User: I want to learn what makes a binder better against this target, a SgcJ/EcaC family oxidoreductase from Actinomycetes. These are the starting sequences.
Target: MTTTLSWGNASEILAAAGVPDNPEYYAHFSDPNVQAVLTIPLRVQKVWEANDAKGWADIFTEDGGALVEDRQLVGRAAIQAYMEEAFQRFPFKGSRVTGSTLFVNFITDDVALLVTNGGTLVGGQTELPPEQEVRNTWVIVRRAEGELSLFSHQSSPIKG
Starting minibinder: MSRRARRRRRRRRLRRQFRIAVSYLEMLIEQGSDEAEEVYDEYLELYDRIRALLADDDDGDAATEELAALVDRLRDRIDRLQS

Backbone model:
Amino acid sequence: MTTTLSWGNASEILAAAGVPDNPEYYAHFSDPNVQAVLTIPLRVQKVWEANDAKGWADIFTEDGGALVEDRQLVGRAAIQAYMEEAFQRFPFKGSRVTGSTLFVNFITDDVALLVTNGGTLVGGQTELPPEQEVRNTWVIVRRAEGELSLFSHQSSPIKG
Amino acid sequence: MSRRARRRRRRRRLRRQFRIAVSYLEMLIEQGSDEAEEVYDEYLELYDRIRALLADDDDGDAATEELAALVDRLRDRIDRLQS
Repeated sequence: MTTTLSWGNASEILAAAGVPDNPEYYAHFSDPNVQAVLTIPLRVQKVWEANDAKGWADIFTEDGGALVEDRQLVGRAAIQAYMEEAFQRFPFKGSRVTGSTLFVNFITDDVALLVTNGGTLVGGQTELPPEQEVRNTWVIVRRAEGELSLFSHQSSPIKG
Repeated sequence: MSRRARRRRRRRRLRRQFRIAVSYLEMLIEQGSDEAEEVYDEYLELYDRIRALLADDDDGDAATEELAALVDRLRDRIDRLQS
């Protein structure tokens, strides 16, 4: 399913966010709107690598939600507060996140569903061990061209 | 979701957290960390207890709380390795 609206240009969105471009992550999708959606995981990678709880929370809508560990966090403030603590301890301290896109579907002109494989690289890891691999579901919303936010981020282990 | 289903989900997450912690220690040991080896040896009885609790899929709330506490102790110790 596609959208009739422009979600923006991926390299321009990343530049505006101060995130290095990574065409290898998105360029194999020909739809520029899909490429724009994929800037959200790249923005997340940047703030997570910095262990930046505020930056992570700011990617979400005010009322957005994230599943982290055993906690369903509801709202930007809850997301920030939890991650401020979590980034100071194992396994999130010093961690990075990685992943690859399985697909993007536009639910409406302004709402996208993104599914990825990926996970958290604990400090010092260079490859994601199978026990750390998760399937992520991302609900991403478009407020205006190039203004994209994360409404929901949910993770499930691939090997239960 | 039923109480049993919620408990089972929590126990699966604790299993994953335990595996991540042990895998990290094993990586550090392979990289030559004497401190990681000491932590691994120090906690051998804890690993056995965690494995026993994980092998019994549904021991109830008390067992799940014990499992969570033991996994937390291991993660806290590993956190000090990163300091």
How does the starting design sit?

Expert: It uses two helices. In helix 1, the binder's Arg13 pairs with the target's Asp70, Ser23 hydrogen-bonds to Glu131, Tyr24 packs on Phe90 and Val122, and Met27 lies on Gly124 and Gln125. In helix 3, Arg75, Ile78, Asp79 and Gln82 gather around the target's Phe90, with Asp79 also against Arg89. All of this, including every effect we discuss, comes from a structure prediction model; nobody has measured binding.

User: Start with Met27→Ser/Arg75→Val, one change in each helix. Does this mutant strengthen the binding of the binder to the target?

Expert: No, predicted binding stays about the same, so the parent sequence is kept. Ser27 swaps Met27's packing for a hydrogen bond to the target's Gln125. Val75 still packs on Phe90 but gives up Arg75's salt bridge with Glu69. The binder also shifts in its modelled pose, and Arg12 now pairs with Asp70, which may offset some of the losses.

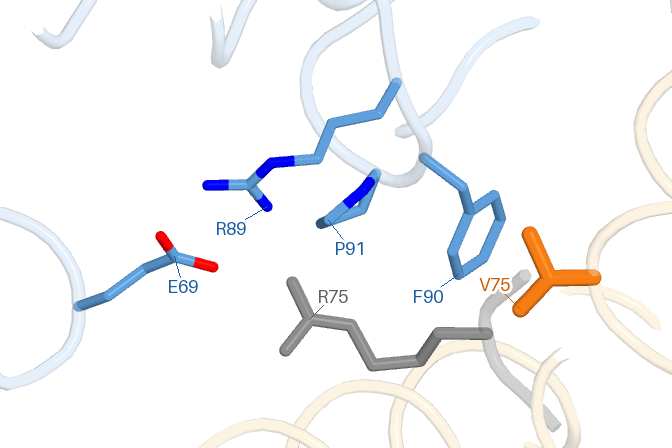
Close-up of the binder's Arg75→Val, old side chain gray and new one orange, with the target's Glu69, Arg89, Phe90 and Pro91 in blue. These views use one predicted model apiece and draw its polar contacts as dashes; the text follows the consensus of the predictions, so the two can differ.

User: How does Arg16→Leu, in helix 1, look for binding?

Expert: Unremarkable, with predicted binding unchanged; the parent sequence stays. Arg16 packs on the target's Pro157, and Leu16 does too, while also reaching Gln132. Losing the charge probably costs little because Arg16 has no charged partner on the target.

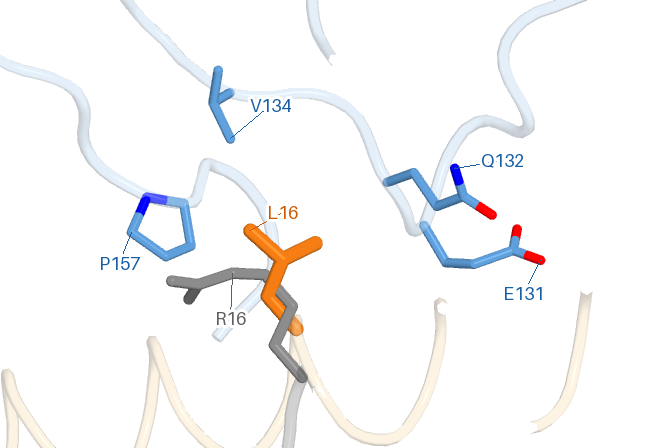
Close-up of the binder's Arg16→Leu beside the target's Glu131, Gln132, Val134 and Pro157.

User: Suppose Arg13→Leu/Asp79→Trp/Gln82→Trp were present, one change in helix 1 and two in helix 3. Would this binder become a poorer binder of the target?

Expert: Yes, a much poorer one by prediction, so the parent sequence stands. The model finds no reliable placement for this mutant, so its new contacts can't be read. In the parent, Asp79 packs on the target's Arg89 and its side chain hydrogen-bonds to the backbone of Phe90. Trp79 lacks the negative charge that suits Arg89, which may be part of the problem, though three changes came together.

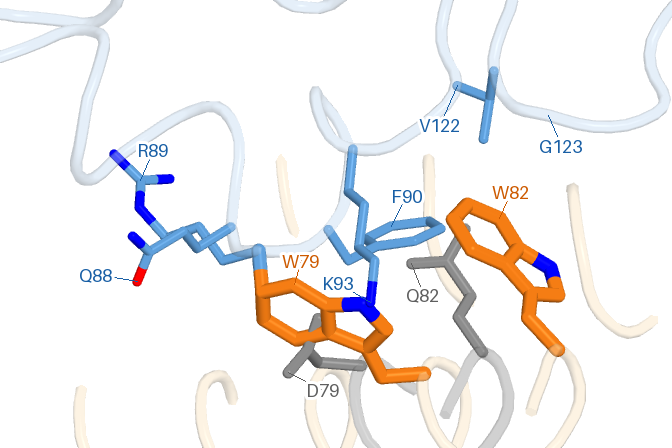
Close-up of the binder's Asp79→Trp and Gln82→Trp near the target's Gln88, Arg89, Phe90, Lys93, Val122 and Gly123.

User: Claim: the Arg10→Phe/Met27→Ile/Ile78→Leu variant and the running best bind the target about equally. True or false?

Expert: False; the variant is predicted to bind worse, and the parent sequence is retained. Arg10 has no steady contact to lose. Met27 packs on the target's Gly124 and Gln125, and Ile78 on Phe90. Both replacements are still nonpolar, and the mutant has no trustworthy pose, so the contacts don't explain the drop.

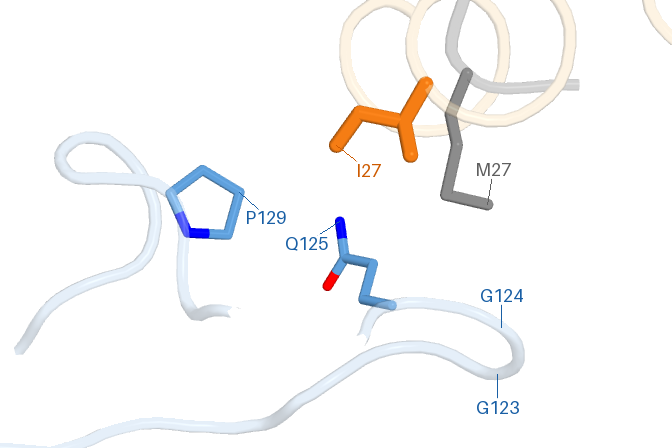
Close-up of the binder's Met27→Ile with the target's Gly123, Gly124, Gln125 and Pro129.

User: Does Ile78→Leu/Asp79→Tyr, a neighboring pair in helix 3, strengthen the binding?

Expert: No, binding gets far weaker in the prediction. The parent sequence remains, with Ile78 on the target's Phe90 and Asp79 between Arg89 and the backbone of Phe90. No dependable pose emerges for the mutant. Tyr79 is neutral, so the lost charge beside Arg89 is a plausible contributor, but the pair isn't separated here.

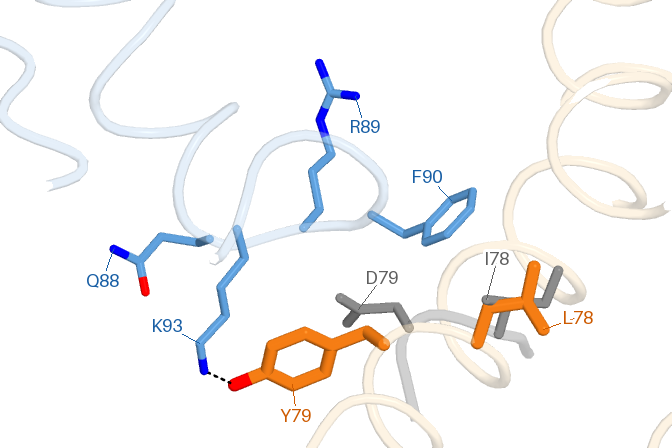
Close-up of the binder's Ile78→Leu and Asp79→Tyr near the target's Gln88, Arg89, Phe90 and Lys93.

User: How does Ile20→Ala/Tyr24→Val/Ile78→Ser look for binding?

Expert: Poor; predicted binding deteriorates badly, and the parent sequence is unchanged. Ile20 packs on the target's Gln132, Tyr24 on Phe90 and Val122, and Ile78 on Phe90. All three side chains shrink at once, and the likely result is too little surface to hold the helices there. The model can't place the mutant with confidence, so no single change can be blamed.

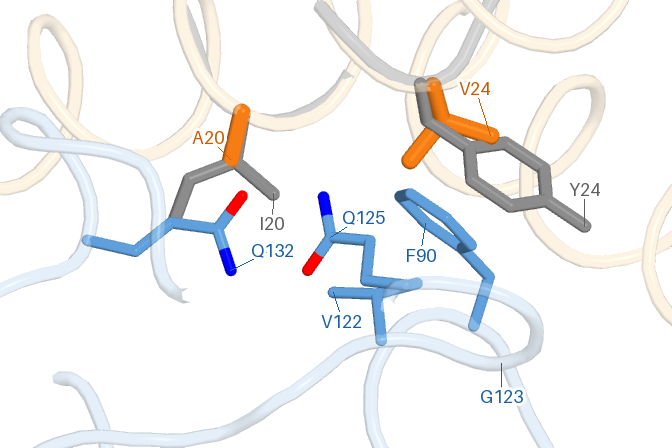
The binder's Ile20→Ala and Tyr24→Val, laid onto the earlier design's pose, with the target's Phe90, Val122, Gly123, Gln125 and Gln132.

User: Suppose Arg13→Ile/Arg75→Tyr/Gln82→Leu were present. Would this binder become a poorer one?

Expert: No, about as good as before by prediction, so the parent sequence isn't replaced. Ile13 still packs on the target's Asp70 but loses the salt bridge. Tyr75 gives up its own salt bridge, to Glu69, and packs on Phe90 and Pro91. Leu82 stays on Phe90. Added nonpolar and aromatic packing may be making up for the lost charge pairs.

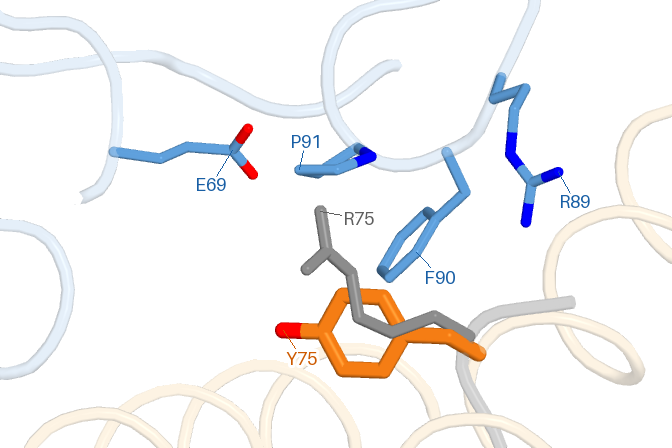
Close-up of the binder's Arg75→Tyr with the target's Glu69, Arg89, Phe90 and Pro91.

User: Claim: the Ser23→Arg/Tyr24→Val variant and the running best bind the target about equally. True or false?

Expert: False; the variant is expected to bind far worse, and the parent sequence holds. Ser23 hydrogen-bonds to the target's Glu131, and Tyr24 packs on Phe90 and Val122. An Arg near Glu131 sounds attractive on charge alone, yet the mutant gets no reliable pose. The contacts don't tell us why, or which change matters more.

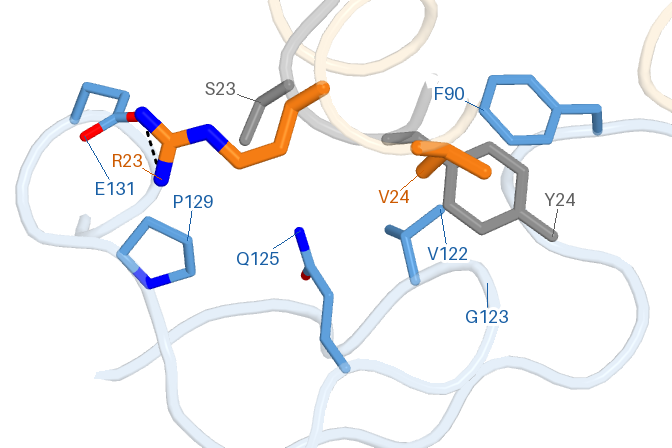
Close-up of the binder's Ser23→Arg and Tyr24→Val near the target's Phe90, Val122, Gly123, Gln125, Pro129 and Glu131.

User: Does Arg13→Lys/Ala21→Ile/Ser83→Trp strengthen the binding?

Expert: No, binding is predicted to get far weaker, and the parent sequence carries on. Lys13 keeps the positive charge that faces the target's Asp70. Ala21 packs on Phe90, where the bulkier Ile may crowd the helix. Ser83, in the loop at the end, makes only slight contact with Lys93. With the pose uncertain, the cause stays open.

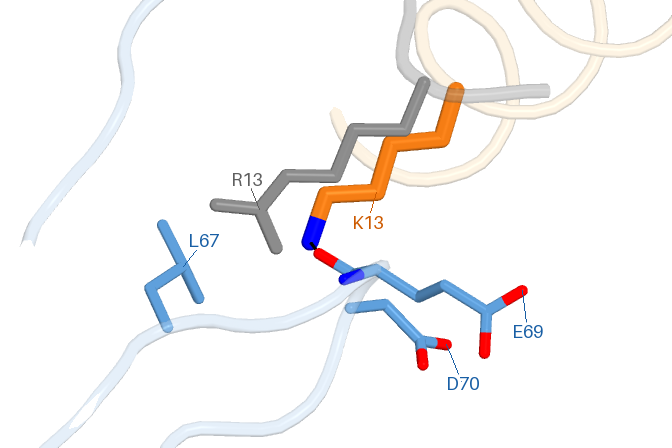
Close-up of the binder's Arg13→Lys with the target's Leu67, Glu69 and Asp70.

User: How does Arg12→Glu/Arg16→Glu/Ile20→Phe, all in helix 1, look for binding?

Expert: Poor; modelled binding deteriorates, and the parent sequence stays. Phe20 actually gains a lot, packing on the target's Phe90, Pro91, Thr120, Val122 and Gln132. But Glu16 loses Pro157, and Arg75 comes off Phe90. Two positive charges also become negative on a helix that faces acidic Asp70 and Glu131, which may count against the mutant.

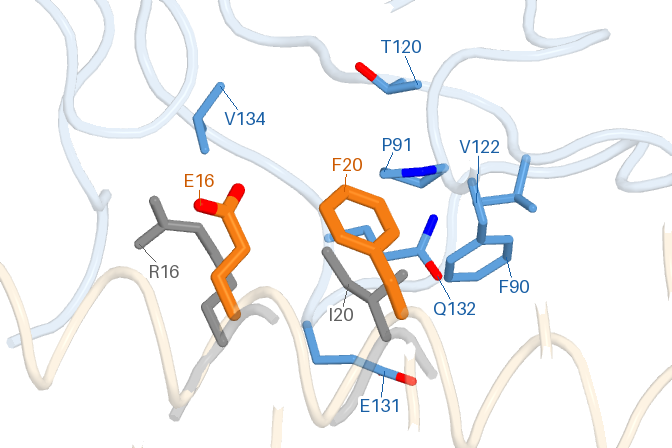
Close-up of the binder's Arg16→Glu and Ile20→Phe near the target's Phe90, Pro91, Thr120, Val122, Glu131, Gln132 and Val134.

User: Suppose Arg16→His/Ser23→Asn were present. Would this binder become a poorer binder of the target?

Expert: No, a better one by prediction, and it becomes the parent sequence. The side chain of His16 hydrogen-bonds to the backbone of the target's Glu131 and packs on Gln132 and Pro157. Asn23 trades Ser23's hydrogen bond to Glu131 for one to Gln132. Ile20 now touches Phe90 as well. Polar side chains that also pack seem to suit this stretch, though the two changes aren't tested apart.

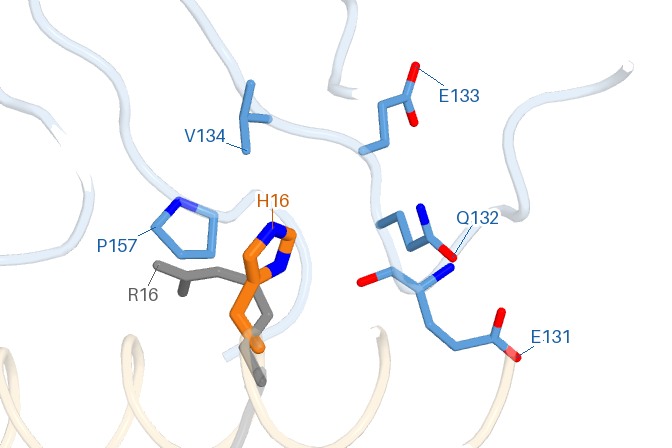
Close-up of the binder's Arg16→His with the target's Glu131, Gln132, Glu133, Val134 and Pro157.

User: Claim: with His16 and Asn23 in place, the Arg13→Ile variant and the running best bind the target about equally. True or false?

Expert: False; the variant is predicted to bind better, so Ile13 joins the parent sequence. This change stands alone, so the gain belongs to it in this background. Arg13 packs on the target's Leu67, Asp70 and Pro157 and hydrogen-bonds to the backbone of Ser155. Ile13 loses that bond but packs on Glu69, Asp70 and Pro157, while the binder's Gln17 picks up a hydrogen bond to Glu69. Nonpolar contact with Pro157 may help, but the contacts only partly explain the gain.

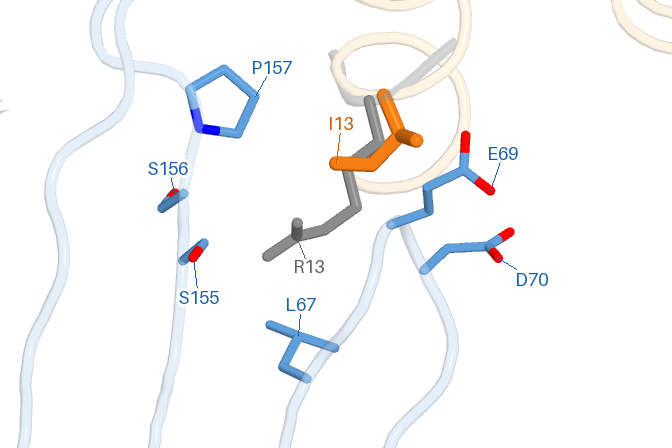
Close-up of the binder's Arg13→Ile with the target's Leu67, Glu69, Asp70, Ser155, Ser156 and Pro157.

User: Does Met27→Tyr/Asp79→Tyr strengthen the binding?

Expert: No, the prediction is far weaker binding, and the parent sequence is kept. Met27 packs on the target's Gly124 and Gln125; Asp79 packs on Arg89 and Phe90 and hydrogen-bonds to Phe90's backbone. The mutant has no dependable pose. Removing Asp79's charge beside Arg89 may hurt again, but Tyr27 could share the blame.

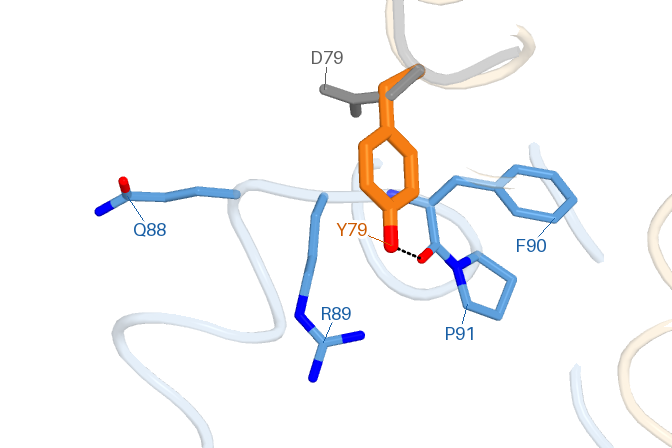
Close-up of the binder's Asp79→Tyr with the target's Gln88, Arg89, Phe90 and Pro91.

User: How does Tyr24→Val/Arg73→Glu/Arg75→Tyr look for binding?

Expert: Promising: predicted binding improves, and all three changes enter the parent sequence. Val24 keeps the target's Phe90 and Val122 and adds Gly123 and Gln125. Tyr75 swaps the salt bridge with Glu69 for packing on Phe90 and Pro91. Residue 73 has no steady contact before or after. Gln82 now packs on Gly123 and hydrogen-bonds to its backbone, perhaps because the smaller Val24 leaves room. The credit can't be divided among the three.

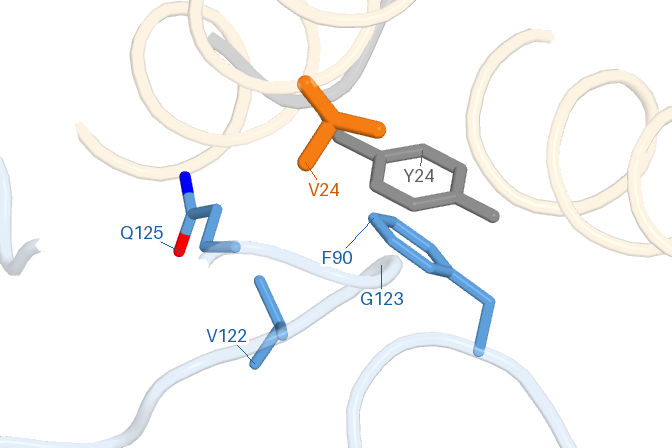
Close-up of the binder's Tyr24→Val with the target's Phe90, Val122, Gly123 and Gln125.

User: Suppose Asn23→Gln/Met27→Ile/Ser83→Ala were present. Would this binder become a poorer one?

Expert: Yes, a far poorer one by prediction, so the parent sequence stays. Gln23 still packs on the target's Pro129, but its hydrogen bond moves from Gln132 to Glu131. Ile27 keeps Gln125 and loses Gly124. Val24 also comes off Gln125, and Gln82 loses its hydrogen bond to Gly123's backbone. The shorter reach of Ile27 may loosen this region, though Gln23 changes at the same time.

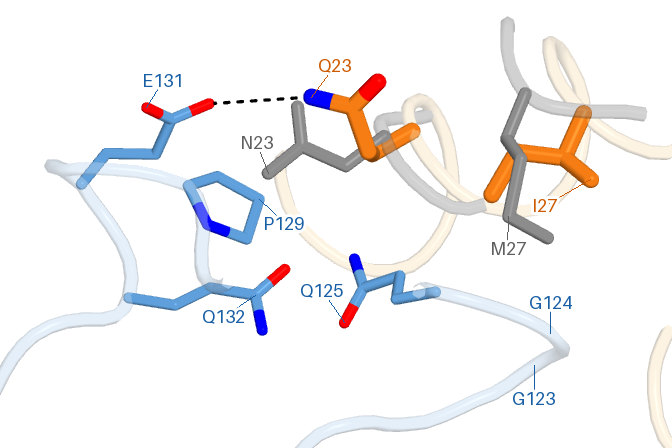
Close-up of the binder's Asn23→Gln and Met27→Ile near the target's Gly123, Gly124, Gln125, Pro129, Glu131 and Gln132.

User: Claim: the Arg12→Ile/Val24→Tyr/Ile78→Thr variant and the running best bind the target about equally. True or false?

Expert: False; the variant is modelled as binding worse, and the parent sequence is retained. Ile12 gains packing on the target's Pro157 and Gly160, and Thr78 still touches Phe90. Tyr24, however, loses Gly123 and Gln125, and Gln82 loses its contacts with Gly123. That fits the idea that a bulky residue 24 displaces Gln82, but Thr78, smaller and more polar than Ile, may also contribute.

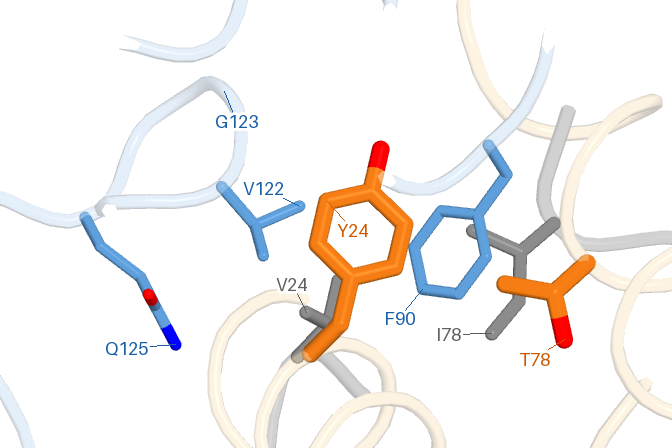
Close-up of the binder's Val24→Tyr and Ile78→Thr with the target's Phe90, Val122, Gly123 and Gln125.

User: Does Asp61→Leu, in helix 3, strengthen the binding?

Expert: No, predicted binding stays about the same, and the parent sequence is unchanged. Neither Asp61 nor Leu61 makes steady contact with the target, which probably explains the lack of effect.

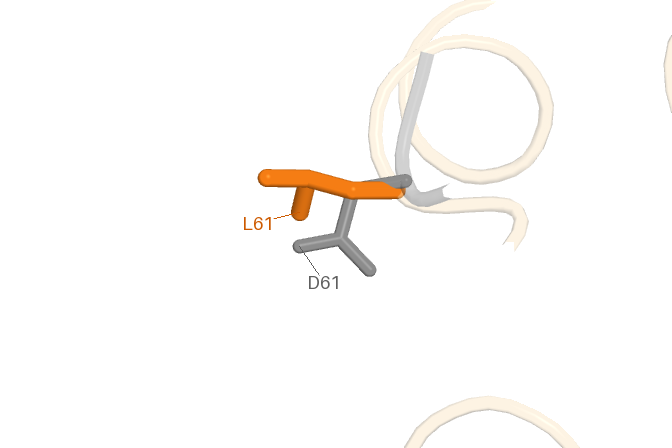
Close-up of the binder's Asp61→Leu, with no target residue close enough to be drawn.

User: How does Arg12→Met/Tyr75→Phe/Asp79→His look for binding?

Expert: Poor; binding is predicted to deteriorate sharply, leaving the parent sequence as it was. Met12 gains the target's Pro157, and Phe75 keeps Phe90 and Pro91. His79 is left with only slight contacts, whereas Asp79 hydrogen-bonds to Phe90's backbone and forms a salt bridge with Lys93. Losing a negative charge between Arg89 and Lys93 is the likeliest reason, though the changes come as a set.

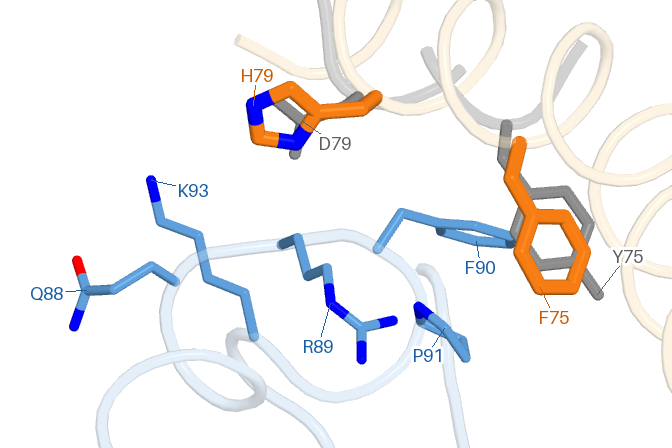
Close-up of the binder's Tyr75→Phe and Asp79→His near the target's Gln88, Arg89, Phe90, Pro91 and Lys93.

User: That was the last mutant. Which sequence is best overall?

Expert: The parent sequence as it now stands: the starting design with Arg13→Ile/Arg16→His/Ser23→Asn/Tyr24→Val/Arg73→Glu/Arg75→Tyr. It is predicted to bind far better than the start, with a confidently modelled interface.
Final binder: MSRRARRRRRRRILRHQFRIAVNVLEMLIEQGSDEAEEVYDEYLELYDRIRALLADDDDGDAATEELAALVDELYDRIDRLQS

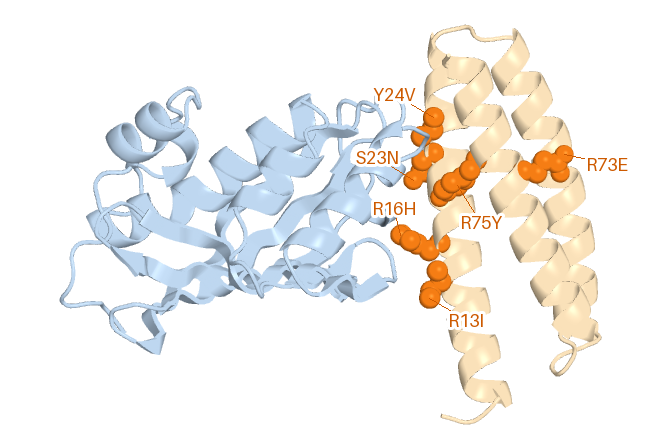
The whole final complex, target pale blue and binder pale orange, with the side chains that differ from the start as orange spheres.

User: So what does this target want from a binder?

Expert: The predictions favor two helices closing around the target's Phe90.

In helix 3, keep Asp79: it sits between Arg89 and Lys93, and every mutant with Trp, Tyr or His there is predicted to be far worse, though always alongside other changes. Keep Ile78 on Phe90, since even Leu appears only in weaker mutants, again never alone. An aromatic residue at 75 suits Phe90 and Pro91, and Gln82 is worth keeping for Gly123.

In helix 1, Ile13 has the clearest support, as it helps on its own once His16 and Asn23 are present. Those two offer polar contacts around Glu131 and Gln132, but were only tested together. A small nonpolar Val24 looks good beside Gly123 when paired with Tyr75; in other combinations it didn't rescue the design. Met27 seems best left long and flexible against Gly124 and Gln125: Ile and Tyr accompany losses, while Ser came out even.

Avoid adding bulk at Ala21 or negative charge at 12 and 16, with the caution that those changes were never isolated. And spend little effort on positions like 61 that don't touch the target.